# A nanobody against a TusA family sulfurtransferase

The target is a sulfurtransferase TusA family protein from an unclassified Thiobacillus: MEKKIIDARNSFCPGPLMELIAGMKAAAVGDELEVLSTEKGSASDIPEWINKVGHEVIETREEGGVWHIFVRKLK

The starting nanobody, numbered sequentially rather than by an antibody scheme, is: QVQLVESGGGLVQAGGSLRLSCAASGNISSSYAVGWYRQTPGSQRELVATILIFDGRPAGNTNYVDSVKGRFTISGDNAKNTVYLQMSSLKPEDTAVYYCNLIELLGEDYEVYHYWGQGTQVTVSS

Here is the predicted structure of the unmutated complex.
Amino acid sequence: MEKKIIDARNSFCPGPLMELIAGMKAAAVGDELEVLSTEKGSASDIPEWINKVGHEVIETREEGGVWHIFVRKLK
Amino acid sequence: QVQLVESGGGLVQAGGSLRLSCAASGNISSSYAVGWYRQTPGSQRELVATILIFDGRPAGNTNYVDSVKGRFTISGDNAKNTVYLQMSSLKPEDTAVYYCNLIELLGEDYEVYHYWGQGTQVTVSS
Repeated sequence: MEKKIIDARNSFCPGPLMELIAGMKAAAVGDELEVLSTEKGSASDIPEWINKVGHEVIETREEGGVWHIFVRKLK
Repeated sequence: QVQLVESGGGLVQAGGSLRLSCAASGNISSSYAVGWYRQTPGSQRELVATILIFDGRPAGNTNYVDSVKGRFTISGDNAKNTVYLQMSSLKPEDTAVYYCNLIELLGEDYEVYHYWGQGTQVTVSS
């Protein structure tokens, strides 16, 4: 299990999701990924996508204008 | 293979309105992102607005560049596989070729495909 950070802070919809999808493709099952985004919409769109495709949303939080979305690859 | 057809451009006086359409032909995933971009000669394409569609419905978030907030609205019509850009209170500065970009999301295979339309001209006269 590895923990990976995807820095998408200079990206707008659908950029942060696209970077996450690329990171998920490269990740092993059980890996955790953290997406950083300055776009509020990422905090709803990423969890919705992750749940739709059957992975886990660990946590979503906002700190200093940056959204942190934590997910786990389940398959 | 998805083909994008932009329509709705044209000449309009300042303060007027236009509605651009981006229609996707062929079979597409029920989940996709659409962005409207615009470009003037000698410049790079500028993102104007984006919408994300999940399972045939808007995902609840749209984004706009600051210069069009409050004037432009992006929306989708899932029954027609069409995304619209409603442009109101148009200014001469909005004159550009408007391009539709579609990113098809194929779910668990982590595959995405990018498509561009050929563009539609919007000209706003003073």

Every structure and binding effect here is computed, not measured.

## CDR2 and the edges of the site

We begin with three binder mutations: Ser31 to Gly in CDR1, and Asp55 to Gly and Arg57 to Leu in CDR2. Ser31 grazes target Lys52, Asp55 forms a salt bridge with it, and Arg57 brushes target Glu48. The design scores below the starting sequence, which stays our reference. No reliable pose emerges. Removing charges that complement the target may contribute, but we cannot single out a mutation.

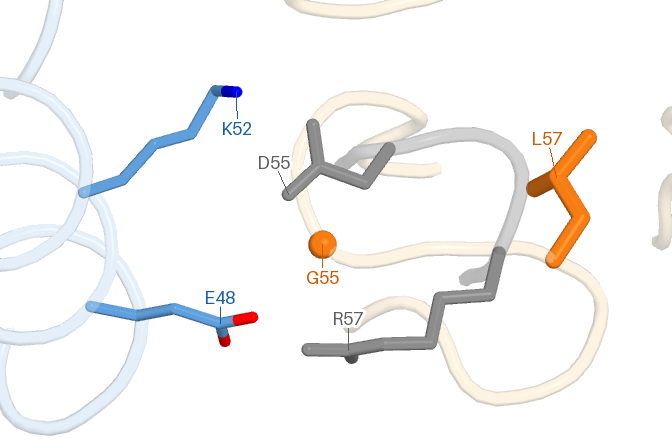
Asp55 to Gly and Arg57 to Leu, overlaid on the reference pose near target Glu48 and Lys52, with old side chains gray, new ones orange and target residues blue. These views use one predicted model apiece and draw its polar contacts as dashes; the text counts only contacts that most of the models share.

Now take His114 to Lys in CDR3, where the histidine only skims target Met18. This is predicted to be harmless, and the reference stands. Lysine is just as peripheral, and binder Glu108 loses its salt bridge to target Lys75 at no evident cost.

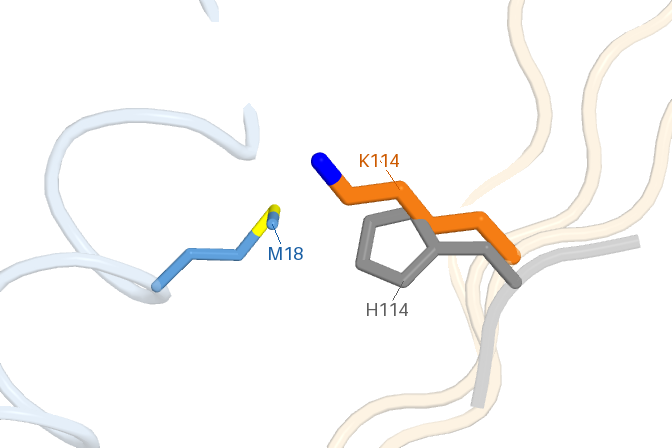
His114 to Lys beside target Met18.

The next design combines Ser31 to Arg, Thr50 to Ile and Leu105 to Ile. Ser31 lies by target Lys52. Thr50, in CDR2, rests on target Cys13 and hydrogen-bonds to its backbone, while Leu105, in CDR3, lightly meets target Leu17, Met18 and Ile21. The calculation disfavors the set and finds no convincing placement. Isoleucine lacks threonine's hydroxyl, and arginine could repel Lys52, so there is more than one suspect.

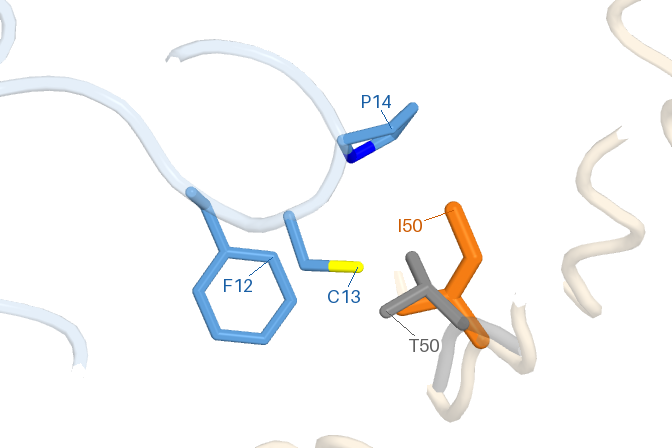
Thr50 to Ile near target Phe12, Cys13 and Pro14.

## Tyr110 and its CDR3 neighbors

What about Tyr110 to His? This binder tyrosine lies against target Ile21, Met24, Lys25 and Lys73, and hydrogen-bonds to target His55. The mutation is predicted to be harmful, leaving the pose uncertain. A smaller, more polar ring probably cannot both cover that surface and reach the hydrogen bond.

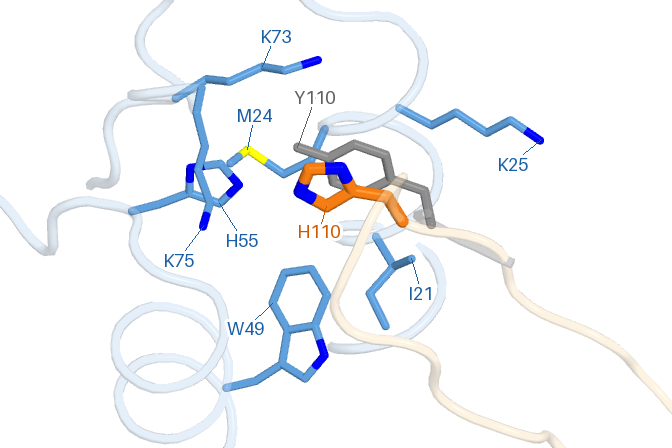
Tyr110 to His among target Ile21, Met24, Lys25, Trp49, His55, Lys73 and Lys75.

We return to the reference for Ser31 to Trp, Leu105 to Ala and Tyr110 to Gln. The first two positions touch the target lightly, while Tyr110 makes the broad contact around target Ile21. This design underperforms in silico, without a dependable pose. Losing the tyrosine could be explanation enough, though the other mutations may contribute.

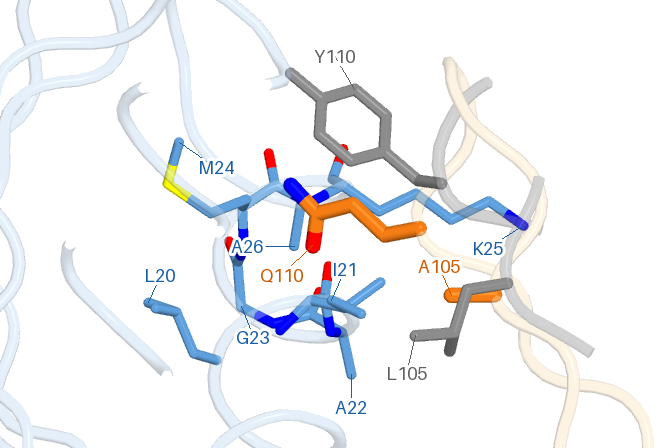
Tyr110 to Gln and Leu105 to Ala, overlaid on the reference pose near target Ile21, Met24 and Lys25.

Consider Leu52 to Asn, Ile103 to Asp and Tyr110 to Asp. Binder Leu52 sits against target Leu17 and Asp45, Ile103 against target Met18, and Tyr110 against the Ile21 patch. The modelled interaction gets weaker, and the nanobody has no settled position. These polar replacements probably suit the largely nonpolar contacts poorly, since burying them means shedding water.

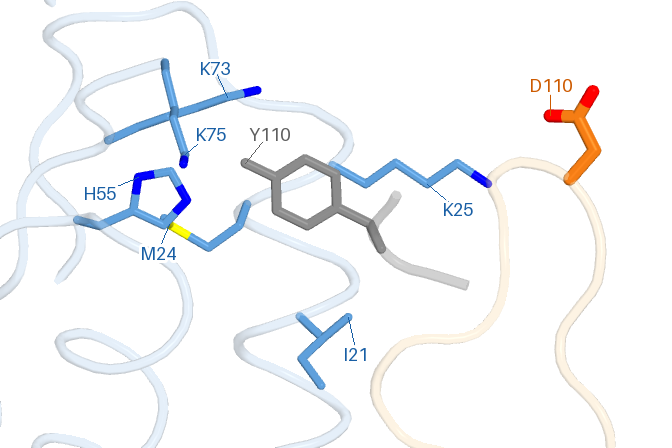
Tyr110 to Asp, overlaid on the reference pose near target Ile21, Met24, Lys25 and His55.

Here is Ile103 to Val alone, at the contact with target Met18. It scores level with the reference, which we keep. Valine still meets the methionine, so a shorter hydrophobic side chain seems sufficient. Elsewhere, binder Asn61 stops packing against target Asp45, and the Glu108 salt bridge drops out.

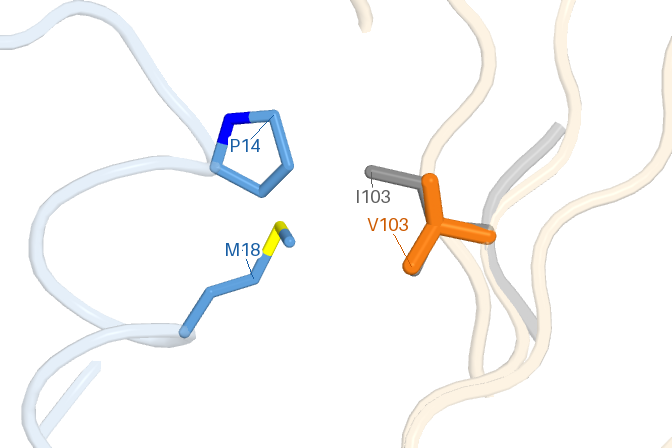
Ile103 to Val beside target Pro14 and Met18.

## Phe54 and the middle of CDR3

Next come Ala33 to Leu, Phe54 to Gln and Gly107 to Ile. Ala33, in CDR1, rests on target Pro14. Phe54, in CDR2, contacts target Leu17, Asp45, Glu48 and Trp49, and Gly107 brushes target Trp49 and Val53. Together they are predicted to be harmful, with no trustworthy pose. Crowding at Pro14 and lost hydrophobic packing at position 54 are both plausible causes.

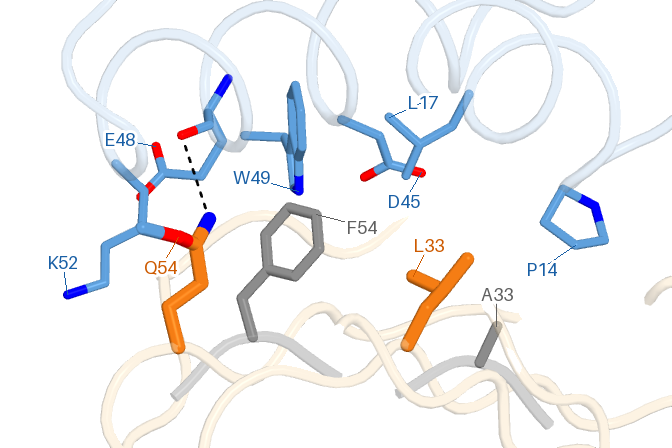
Phe54 to Gln and Ala33 to Leu near target Pro14, Leu17, Asp45, Glu48 and Trp49.

Now try Phe54 to Leu, Ile103 to Val and Gly107 to Lys, at the binder's contacts with target Trp49, Met18 and Val53, among others. The modelled interaction is about as strong as before, so the reference remains. Leu54 keeps target Glu48 and Trp49, Val103 meets Pro14 as well as Met18, and Lys107 grazes Val53. Binder His114 also settles onto Met18. In this combination, at least, position 54 apparently manages without a ring.

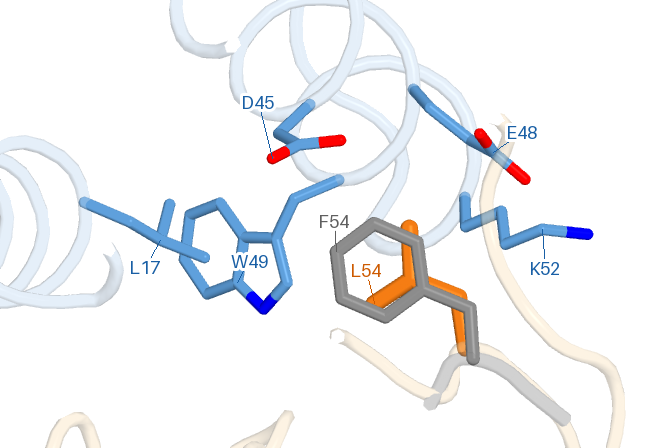
Phe54 to Leu near target Leu17, Asp45, Glu48, Trp49 and Lys52.

Another design makes Thr50 to Glu, Gly107 to Ser and Glu108 to Val. These binder residues supply, respectively, the hydrogen bond to target Cys13, a light touch on Trp49 and Val53, and the salt bridge to Lys75. It is disfavored by the calculation, and its pose is unresolved. A long, charged glutamate may fit badly against Cys13, although that mutation is not isolated.

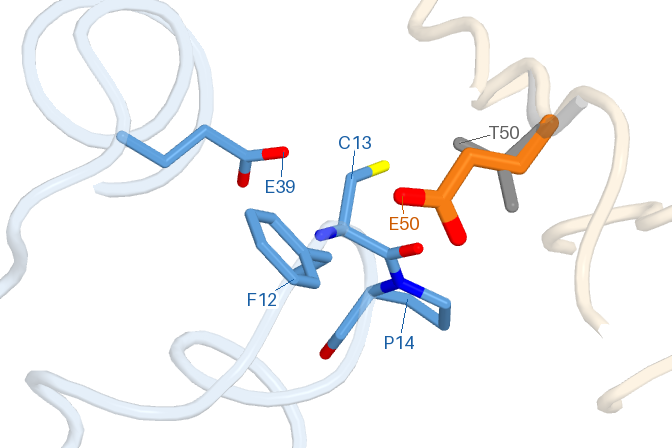
Thr50 to Glu, overlaid on the reference pose near target Phe12, Cys13, Pro14 and Glu39.

Take Glu108 to Met by itself, at the salt bridge with target Lys75. The prediction is that it is harmless, and the reference is unchanged. Methionine finds no lasting partner. Binder Asn61 lets go of target Asp45, while binder Gly60 gains a backbone hydrogen bond there. The salt bridge looks dispensable, perhaps because water competes for both charges.

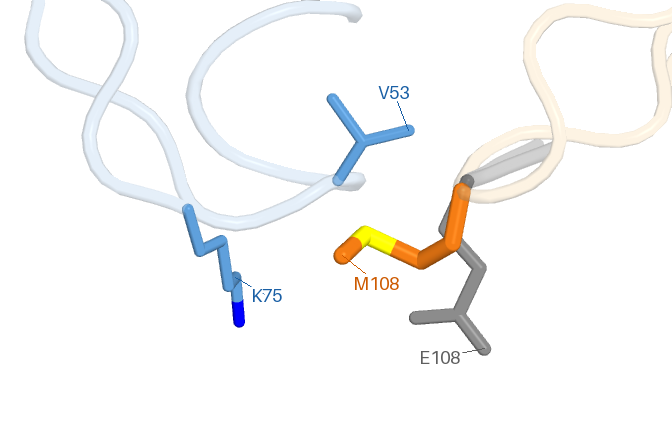
Glu108 to Met near target Val53 and Lys75.

One position earlier is Gly107 to Arg, where the glycine skims target Trp49 and Val53. This design outperforms the reference in silico and replaces it. Yet arginine makes no persistent target contact, and binder Thr50 loses its packing against target Cys13. The contacts do not explain the gain.

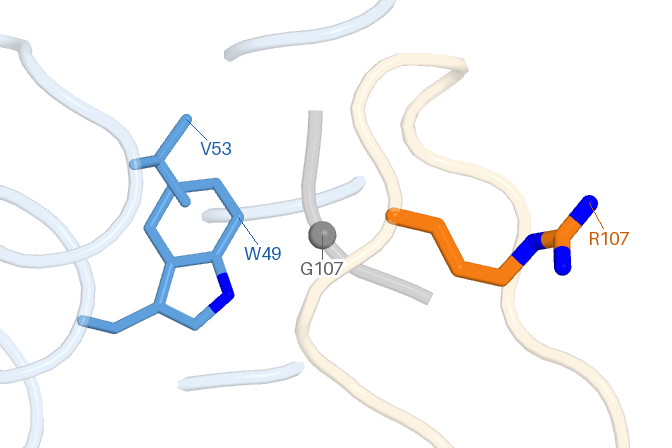
Gly107 to Arg near target Trp49 and Val53.

## Around target Ile21 and Lys52

Carrying Arg107 forward, we add Ser31 to Ile, Glu111 to Asp and Val112 to Ile. In this reference, Ser31 grazes target Lys52, Glu111 pairs with target Lys25, and Val112 only brushes target Met18 and Ile21. The modelled interaction gets much stronger, making this the new reference.

Ile31 now lies against target Trp49 and Lys52, Ile112 presses on Met18 and Ile21, and Asp111 keeps the salt bridge. Binder Phe54 gains contact with target Leu17 and Gly60 bonds to target Asp45, although binder Asp55 comes near the like-charged target Glu48. Fuller hydrophobic packing is a likely reason, but the credit belongs to the set.

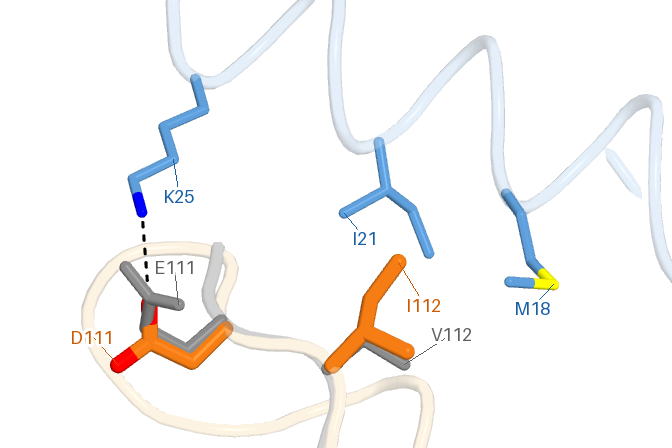
Val112 to Ile and Glu111 to Asp beside target Met18, Ile21 and Lys25.

From there we make Phe54 to Tyr, Leu105 to Ile and Asp111 to Glu. Phe54 contacts target Leu17, Asp45, Glu48 and Trp49. Leu105 now rests on target Ile21, with a backbone hydrogen bond to Trp49, and Asp111 pairs with target Lys25. The design scores far below the reference.

Tyr54 hydrogen-bonds to the Asp45 backbone but leaves Leu17 and Trp49. Ile105 shifts to Leu17, and Glu111 loses its partner. The new bond probably cannot repay the disruption around Trp49 and Ile21, though we cannot apportion the blame.

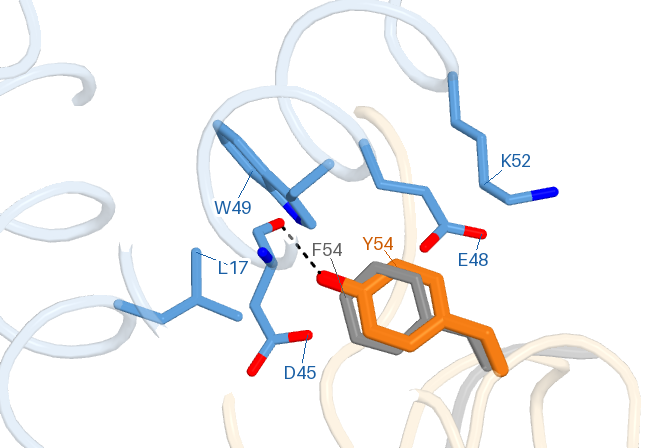
Phe54 to Tyr near target Leu17, Asp45, Glu48, Trp49 and Lys52.

On the same reference, consider Ser30 to Glu, Glu104 to Asp and Ile112 to Leu. Ser30, in CDR1, skims target Lys52, Glu104 has no regular partner, and Ile112 covers target Met18 and Ile21. The combination is predicted to be helpful and becomes the reference.

Glu30 packs against Lys52 and forms a salt bridge with it, while binder Asp55 gives up that bridge and its unfavorable closeness to target Glu48. Binder Arg57 gains a salt bridge to target Asp45, and Phe54 leaves Leu17. Leu112 keeps the packing, and Asp104 stays unengaged. Better charge pairing may explain the group's gain.

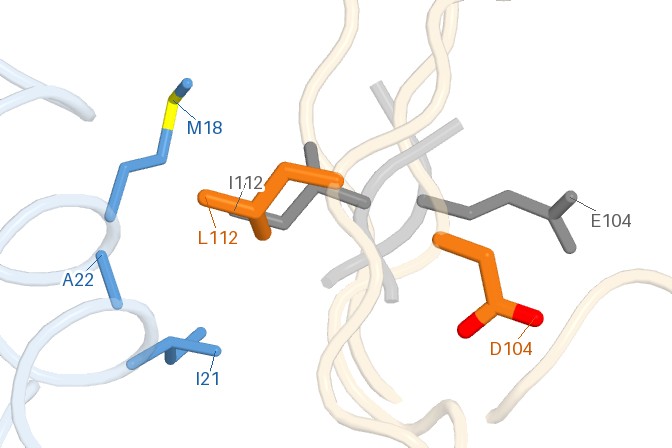
Ile112 to Leu and Glu104 to Asp near target Met18, Ile21 and Ala22.

Now look at Tyr110 to Leu. Here the tyrosine spans target Ile21, Met24, Lys25 and Trp49 and bonds to His55. The calculation disfavors this mutation. Leucine retains only Ile21, and binder Leu112 loses its packing too, although Asn61 picks up target Cys13. Hydrophobicity alone seems insufficient without tyrosine's reach and hydroxyl.

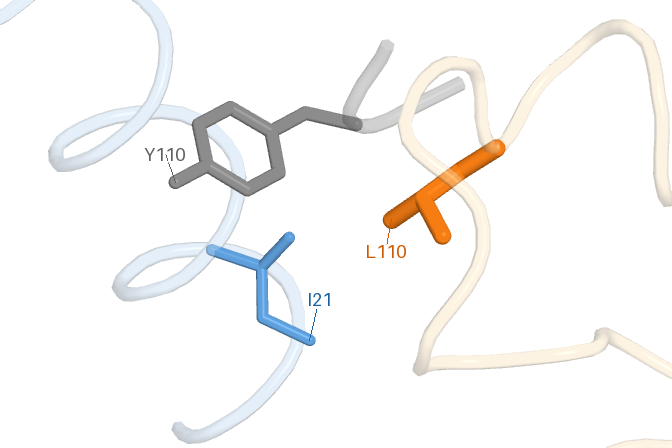
Tyr110 to Leu beside target Ile21, with the old binder overlaid on the new pose.

With tyrosine restored, we try Leu52 to Gly, where the binder leucine rests on target Leu17 and Asp45. This design underperforms heavily in silico and yields no credible pose. Removing the side chain probably leaves a gap and may loosen CDR2.

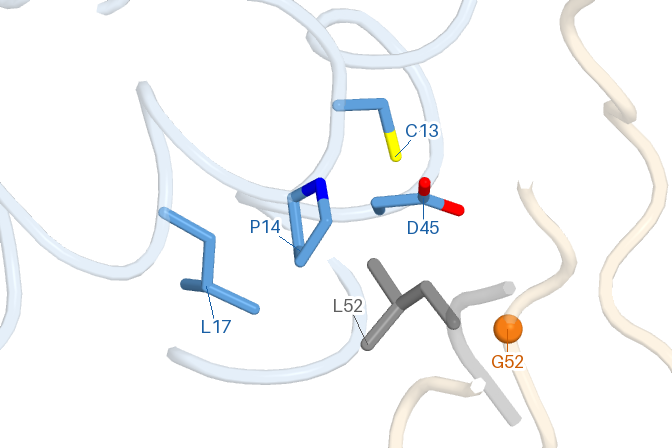
Leu52 to Gly near target Cys13, Pro14, Leu17 and Asp45.

## What this target wants

The best design carries Glu30, Ile31, Asp104, Arg107, Asp111 and Leu112. It scores far above the start, with a confidently predicted interface.

Its sequence is: QVQLVESGGGLVQAGGSLRLSCAASGNISEIYAVGWYRQTPGSQRELVATILIFDGRPAGNTNYVDSVKGRFTISGDNAKNTVYLQMSSLKPEDTAVYYCNLIDLLREDYDLYHYWGQGTQVTVSS

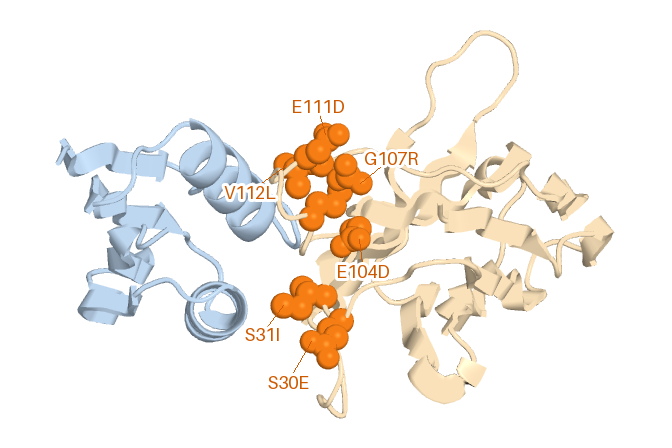
The final complex, with the target pale blue, the binder pale orange and side chains that differ from the start as orange spheres.

The predictions favor hydrophobic cover over the target's helices. The clearest evidence is for binder Leu52 on target Leu17, and for binder Tyr110 across Ile21 and Met24, bonding to His55. Around these, they favor binder Phe54 and Ile31 against target Trp49, Leu105 on Ile21, isoleucine or valine at 103 on Met18, and leucine or isoleucine at 112 on both Met18 and Ile21.

At the edges, the favored design pairs binder Glu30 with target Lys52, and binder Arg57 with target Asp45 and Glu48. It keeps the small Ala33 and Thr50 by target Pro14 and Cys13. Arg107 is favored for unclear reasons, while binder positions 108 and 114 appear tolerant.

The calculations argue against stripping Leu52 or replacing Tyr110 with something smaller. More tentatively, since those mutations come in groups, they discourage polar replacements at 52, 54 and 103, and larger side chains at 33 and 50.